The target is an ATPase from Bacteroidota, possibly a single domain of it.

Target sequence: MSTQNFSYSFSTSKSPEEVYEILINPKNWWIGLHNEIITGKSENVNDEFSFSAGNGAYNSVQKLEEIILNEKIIWEVIESNLTFLKETDEWTGTKISFGISKENDKTKITFTHDGLIPEFECYAGCTGAWSQYLENLDQKLNRQ

Starting nanobody, numbered sequentially along the chain: EVQLVESGGGLVQAGGSLRLSCVASGITISNHAMAWYRQPPGNERDWVATISRKIILYADSVKGRFTVSRDNAKNTLYLQMNSLEPEDTATYYCWDFNADIWGQGTLVTVSS

Modelled complex:
Amino acid sequence: MSTQNFSYSFSTSKSPEEVYEILINPKNWWIGLHNEIITGKSENVNDEFSFSAGNGAYNSVQKLEEIILNEKIIWEVIESNLTFLKETDEWTGTKISFGISKENDKTKITFTHDGLIPEFECYAGCTGAWSQYLENLDQKLNRQ
Amino acid sequence: EVQLVESGGGLVQAGGSLRLSCVASGITISNHAMAWYRQPPGNERDWVATISRKIILYADSVKGRFTVSRDNAKNTLYLQMNSLEPEDTATYYCWDFNADIWGQGTLVTVSS
């Protein structure tokens, strides 16, 4: 069993407050690549939202498990159906998080998918997709 | 016709180096998420590395020894493999996530 979770960090000149307000709403960052449909809420602990991409190939439901205003956002994946996999529910029980901190007059953002490990059938595809979403988010937060 | 073609495999002694190429035709890969996989004889495919525009990820087993790069002018993905070990023996595949296309593979054999 591997302990290698997916994680990536980058920085922006935007304040932690500005970053938090963008990240707490997945419609601001988890879009623009694979025909995504996001429904539900992500404002208060226990809010749930669904994510669908690839014309129904990727499906999940996330529950907002923990927030620390302007510092941390954690969603738990409570349902998943990656229809092309042997274990279609590989994501269920994993956690998606952002950490937000001040560092050298910039805001550091750390994305983590805790439980996404190389043994997952989807790993290259999932990390590929995460990388593309995060690169777009980096561009969005640094385009002024 | 859209395809990926790997090359650069061969027989090398332990401690040696090889550079694999994955040439894309029929598509432009410059902004694509791509991956290297390997399949040891008689075993399942193992993830080796993922690359997108800026982000590069490596499996722990190859970190520090393998380097992924992309040459956009040649529409080619590379895997530089250094300090090769017998356990690196496998058929190596490139995969384009965005196009969902695999190459046919190139065999690397590392002798002790």

Nothing here was measured: every structure and every effect on binding is a computed prediction.

The first trial combined p.Arg53Leu and p.Leu57Asp in the binder's CDR2, and predicted binding fell sharply. Arg53 had rested against target Glu135 and made a backbone hydrogen bond to it, while Leu57 had lain against target Phe6 and Thr127. The variant could not be placed reliably on the target. Losing a positive charge beside a glutamate or putting a negative one beside an aromatic ring could each have been costly.

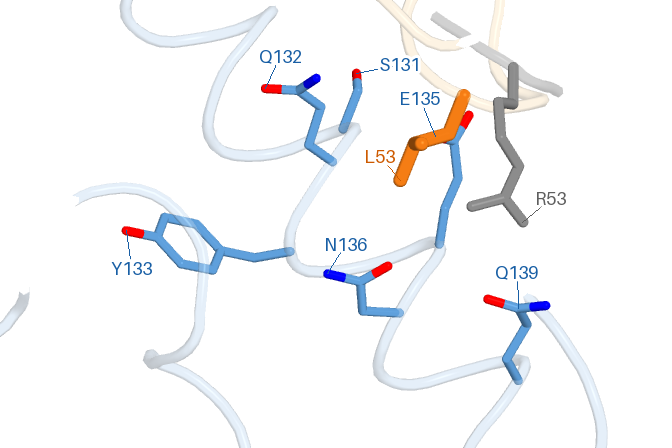
The p.Arg53Leu site near target Glu135, with the variant overlaid on the earlier pose (old side chain gray, new one orange, target residues blue). Dashes in these pictures mark polar contacts in a single prediction; the text goes by what most predictions agree on, which may be fewer bonds.

In trial 2, the modelled binding strength of p.Ile55Leu was far below that of the parent sequence. Ile55, in CDR2, had nestled against target Tyr8, Ser131 and Glu135, and the variant found no dependable binding mode. Leucine is the same size but branches farther from the backbone, so shape probably mattered.

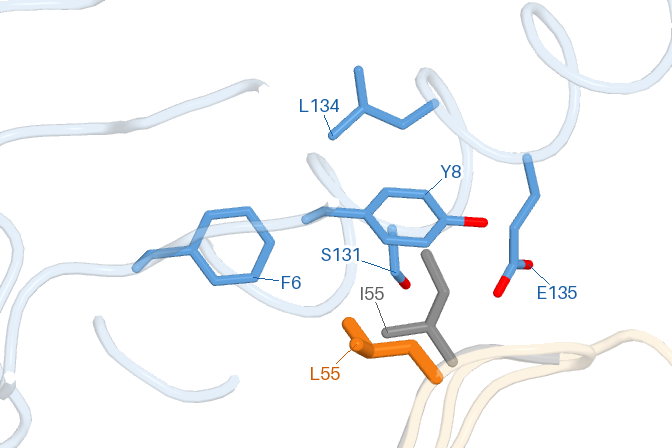
The p.Ile55Leu substitution among target Phe6, Tyr8, Ser131 and Glu135.

Trial 3, p.Thr50Tyr, gave a large loss of predicted affinity. Thr50 of CDR2 had hydrogen-bonded to target Thr127, and with tyrosine the complex became uncertain. The ring was probably too bulky to sit so close to the target helix.

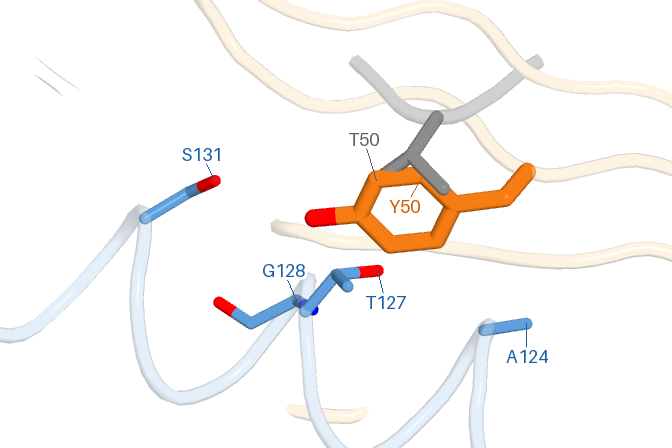
The p.Thr50Tyr substitution facing target Ala124, Thr127 and Gly128.

With p.Ala33Val in trial 4, computed binding dropped steeply. Valine touched target Gly128 and Gln132, as this CDR1 alanine had, but binder Asn31 and Asn98 lost their hydrogen bonds to Gln132, and Thr50 lost its bond to target Thr127. Two extra methyl groups may have wedged the surfaces apart.

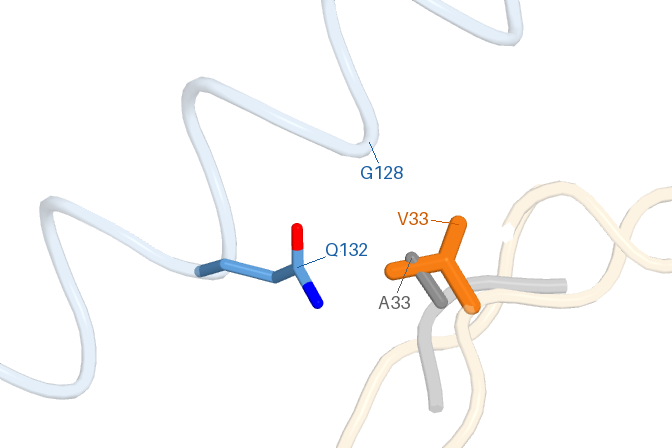
The p.Ala33Val substitution beside target Gly128 and Gln132.

Trial 5 paired p.Lys54Ile with p.Tyr58Phe in CDR2, and predicted binding was stronger than for the parent sequence. Lys54 had contacted target Glu135 and formed a salt bridge with Asp138. Ile54 instead settled against target Tyr8, Ser131, Leu134 and Glu135. Phe58 made no lasting contact, giving up Tyr58's backbone hydrogen bond to target Gln4. Elsewhere, binder Glu44 gained a salt bridge with target Lys86, Ser52 switched its hydrogen bond from target Glu135 to Ser131, and Thr50 no longer bonded to Thr127.

Covering a nonpolar patch can be worth more than an exposed salt bridge, although this trial could not separate the substitutions. Both were carried forward.

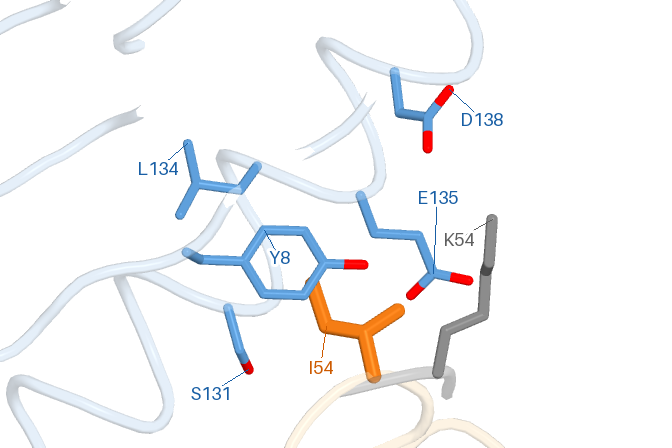
The p.Lys54Ile substitution with target Tyr8, Ser131, Leu134, Glu135 and Asp138.

Trial 6, p.Asn31Tyr with p.Ala33Pro in CDR1, produced a large predicted affinity loss. Asn31's backbone had hydrogen-bonded to target Gln132, whereas Tyr31 had no stable partner. Pro33 kept alanine's contact with target Gly128 and also reached Gln132. Proline restricts the backbone and may have reshaped the loop, but either substitution could have contributed.

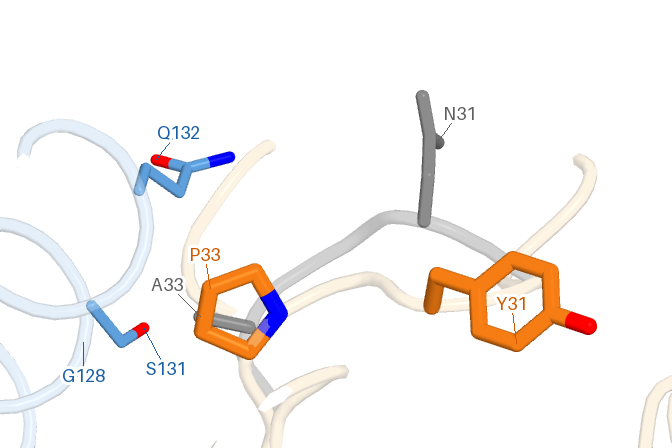
The p.Asn31Tyr and p.Ala33Pro substitutions with target Gly128, Ser131 and Gln132.

In trial 7, p.Arg53Tyr sent predicted binding far down. Arg53 by then formed a salt bridge with target Glu135, which a neutral tyrosine cannot do, and no convincing complex emerged. The charge pairing was probably important.

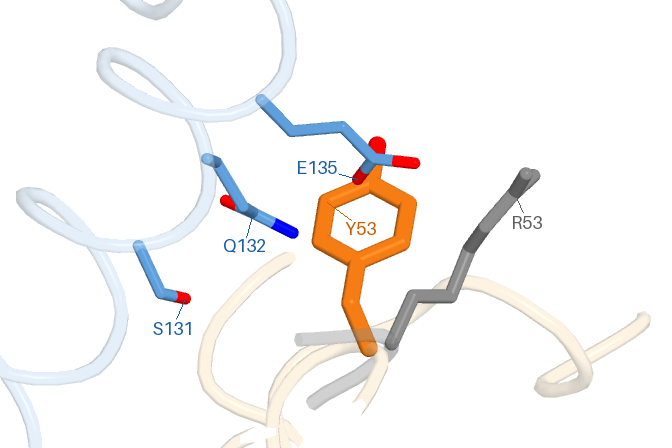
The p.Arg53Tyr site near target Gln132 and Glu135, with the variant overlaid on the earlier pose.

In trial 8, the computed binding strength of p.Thr50Val exceeded that of the parent sequence. Thr50 had only grazed target Ala124, Thr127 and Gly128, whereas Val50 sat against Ala124. Binder Trp47 gained a hydrogen bond to the backbone of target Pro118, although Trp95, Phe97 and Asn98 each lost a contact. Valine keeps threonine's shape but replaces its hydroxyl with a methyl, which plausibly suited a site where the hydroxyl had lost its partner. Val50 joined the parent sequence.

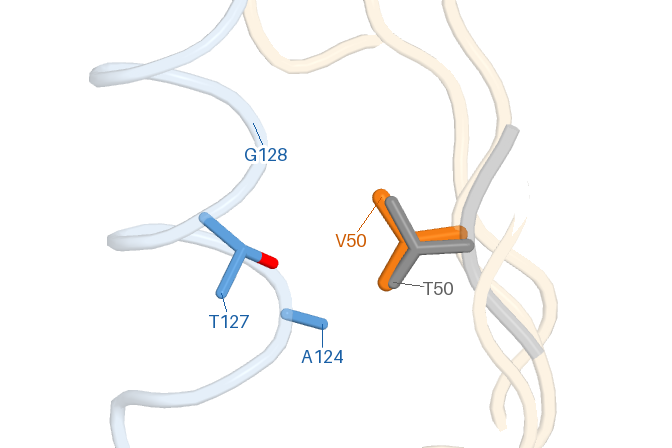
The p.Thr50Val substitution facing target Ala124, Thr127 and Gly128.

Trial 9 restored two starting residues, p.Val50Thr and p.Ile54Lys, for a large loss of predicted affinity. Thr50 regained its hydrogen bond to target Thr127 and Lys54 its salt bridge with Asp138, but their nonpolar contacts with target Ala124, Tyr8 and Leu134 disappeared. Phe58 was still present, so it could not by itself account for the progress so far.

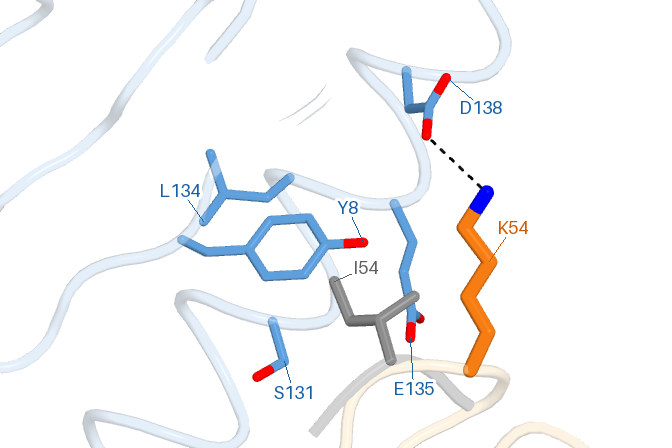
The p.Ile54Lys substitution with target Tyr8, Leu134, Glu135 and Asp138.

With p.Ile54Leu and p.Leu57Pro in trial 10, modelled binding weakened greatly. Ile54 had covered target Tyr8 and Leu134, and Leu57 had covered target Phe6, Tyr123 and Thr127. The nanobody now docked differently, with Leu54 just brushing target Glu43 and Pro57 against target Glu21. Altering two hydrophobic anchors together apparently undid the original fit.

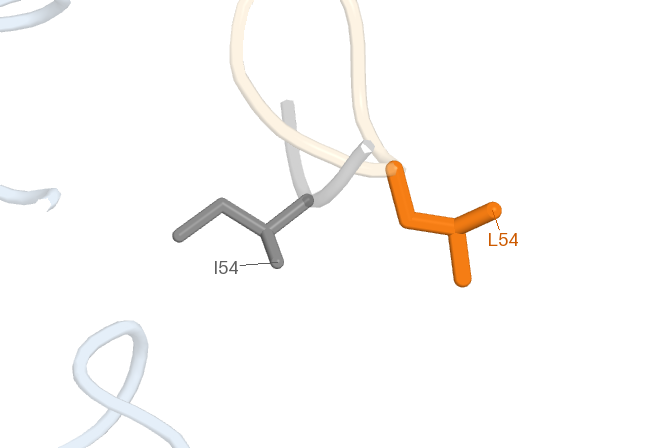
The p.Ile54Leu site, with the old binder overlaid on the new pose and no target residue close enough to draw.

In trial 11, predicted binding strength for p.Asn98Gln was lower than for the parent sequence. Asn98, in CDR3, had made a backbone hydrogen bond with target His34. The longer glutamine bonded to target Gln132 instead, while binder Asn31 lost its bond to that residue and Ile54 slipped off target Leu134. The new hydrogen bond seems to have come at the expense of better contacts.

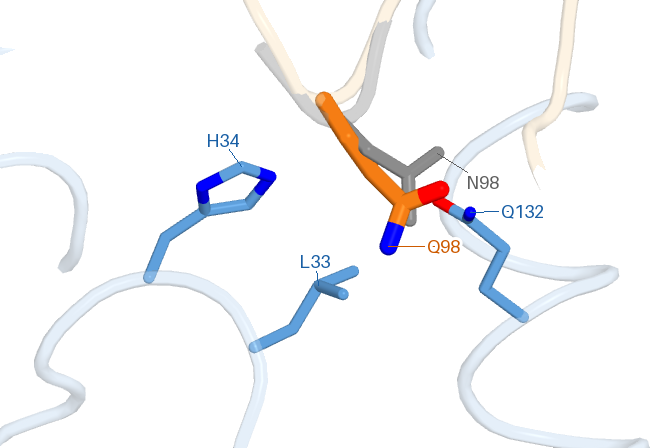
The p.Asn98Gln substitution near target Leu33, His34 and Gln132.

Trial 12, p.Ala33Val with p.Val50Thr, gave a large predicted affinity loss. Ala33 had touched target Gly128 and Gln132, and Val50 target Ala124, but the variant had no trustworthy placement. This agreed with trials 4 and 8, which had favored alanine and valine separately.

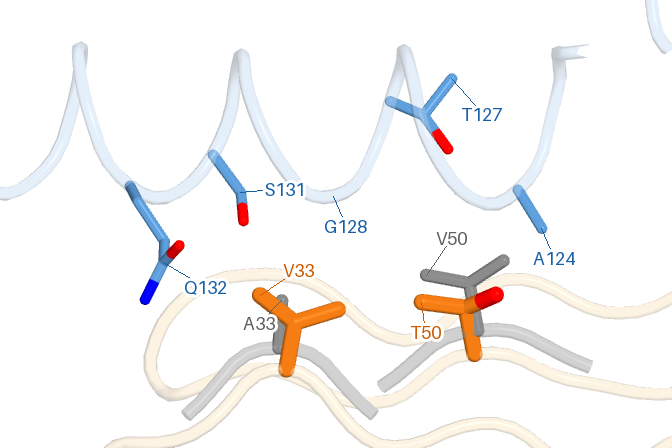
The p.Ala33Val and p.Val50Thr substitutions along target Ala124, Thr127, Gly128 and Gln132.

With p.Asn31Tyr alone in trial 13, predicted binding stayed about level. Tyr31 kept the hydrogen bond to target Gln132, which came from the backbone and so needed no particular side chain. This points to proline as the likelier problem in trial 6, though the parent sequence had changed since. Asn31 was retained.

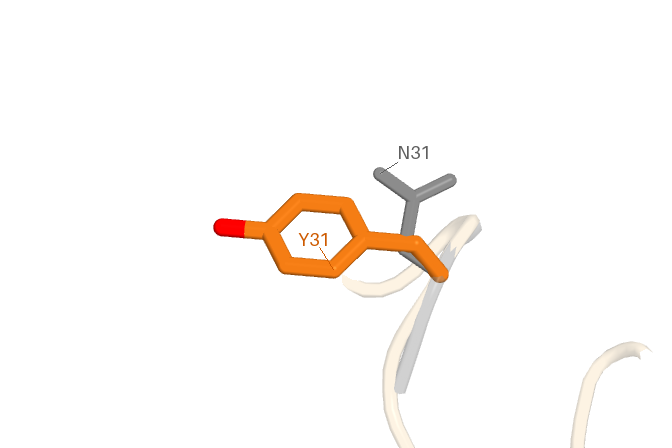
The p.Asn31Tyr substitution, with no target residue close enough to draw.

In trial 14, the modelled binding strength of p.Ala33Thr was below that of the parent sequence. Where alanine had simply touched target Gly128 and Gln132, threonine hydrogen-bonded to both. However, binder Asn31 lost its bond to Gln132, and Phe97 shifted from target Gly128 to Gly125. The new bonds may have only partly offset the crowding from a branched side chain.

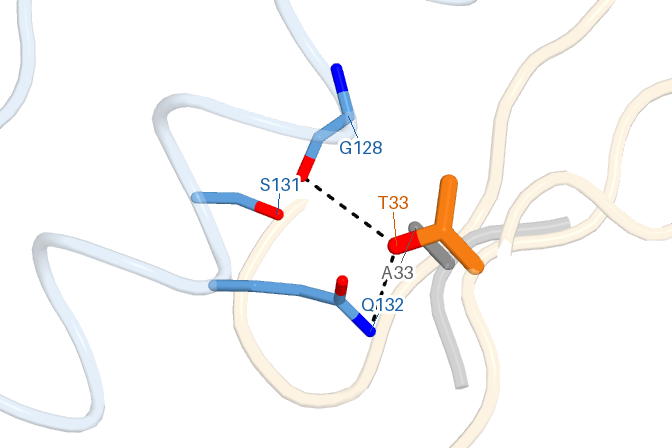
The p.Ala33Thr substitution beside target Gly128, Ser131 and Gln132.

Trial 15, p.Ile54Ala, brought a large loss of predicted affinity. Alanine still touched target Tyr8 and Glu135 but could not reach Ser131 or Leu134. New hydrogen bonds to Glu135 from binder Ser52, Arg53 and Ala54 did not compensate. This single substitution suggested that filling the patch was central to isoleucine's value.

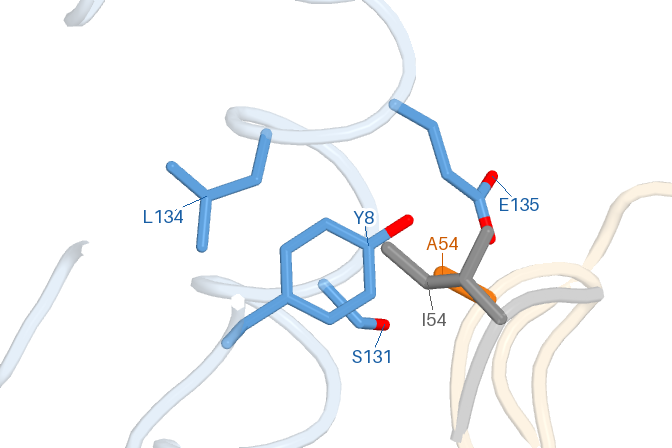
The p.Ile54Ala substitution with target Tyr8, Ser131, Leu134 and Glu135.

With p.Ala33Asn and p.Ile55Trp in trial 16, computed binding fell heavily. Ala33 had fitted against target Gly128 and Gln132, and Ile55 against target Phe6, Thr127 and Ser131. The variant yielded no reliable complex. Both substitutions added bulk where smaller changes had already been costly, so either may have clashed.

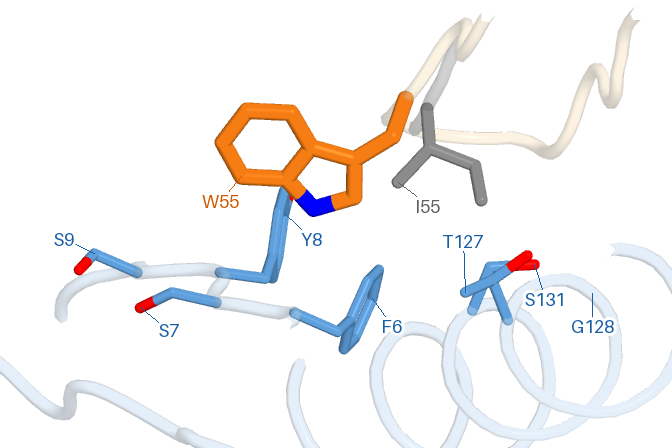
The p.Ile55Trp site near target Phe6, Tyr8, Thr127 and Ser131, with the variant overlaid on the earlier pose.

In trial 17, predicted binding strength for p.Asn31Gln with p.Asn98Ser was far below that of the parent sequence. Gln31 lost the backbone bond to target Gln132 and only skimmed target Glu135. Ser98 traded target His34 for Gln132, as Gln98 had, and Ile54 again left target Leu134. The contacts do not explain why this loss was so much larger.

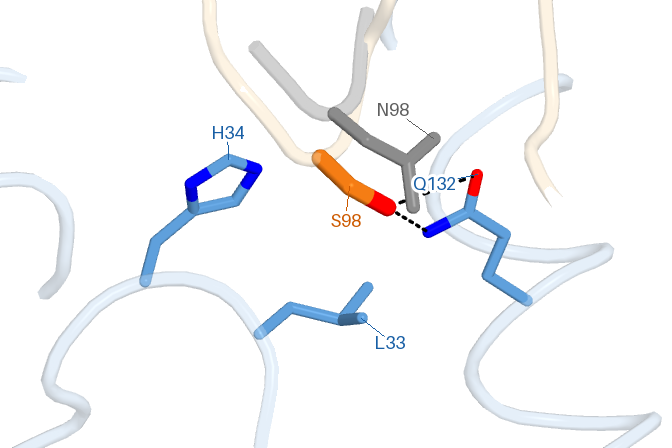
The p.Asn98Ser substitution near target Leu33, His34 and Gln132.

Trial 18, p.Arg53Leu with p.Ile54Asn, gave a large predicted affinity loss. Leu53 had only a backbone hydrogen bond to target Glu135 in place of the salt bridge. Asn54 hydrogen-bonded to target Tyr8 and Glu135 but gave up Ser131 and Leu134. Lost charge and lost nonpolar coverage could both have contributed.

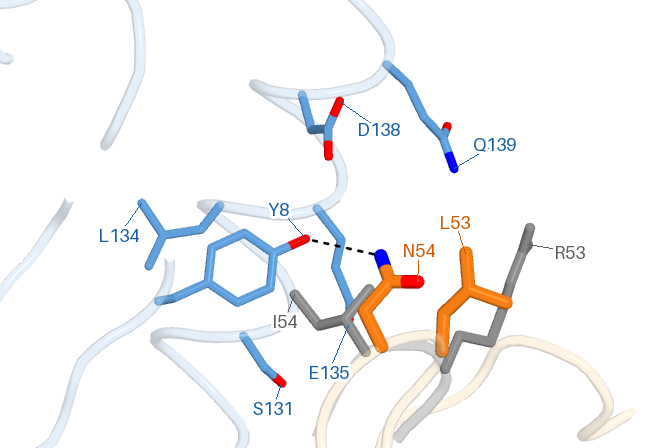
The p.Arg53Leu and p.Ile54Asn substitutions with target Tyr8, Leu134, Glu135 and Asp138.

The best design overall came from trial 8 and carried p.Thr50Val, p.Lys54Ile and p.Tyr58Phe. Its interface was modelled with confidence, and it was predicted to bind far better than the starting nanobody.

Final sequence: EVQLVESGGGLVQAGGSLRLSCVASGITISNHAMAWYRQPPGNERDWVAVISRIIILFADSVKGRFTVSRDNAKNTLYLQMNSLEPEDTATYYCWDFNADIWGQGTLVTVSS

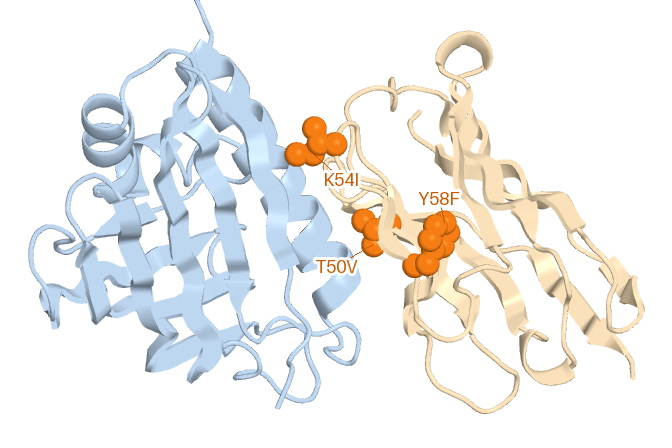
The final complex, with the target pale blue, the binder pale orange and the side chains that differ from the start as orange spheres.

Against this target, the predictions favor close nonpolar packing on the helix around Ala124 to Glu135 and the neighboring strand bearing Phe6 and Tyr8. Binder CDR2 carries much of this. Isoleucine at 54 covers target Tyr8 and Leu134, while isoleucine at 55 and leucine at 57 cover target Phe6 and Thr127. Binder Trp47, Trp95 and Phe97 extend the packing, though they were never varied.

Close to the helix, the predictions favor compact binder side chains: alanine at 33, opposite target Gly128, and valine at 50, against target Ala124. They also favor keeping binder Arg53 paired with target Glu135 and Asn98 beside target His34, whereas position 31 tolerated tyrosine. They argue against adding bulk at 33 or 50, reshaping Ile55, shrinking Ile54, or trading nonpolar contact for extra hydrogen bonds.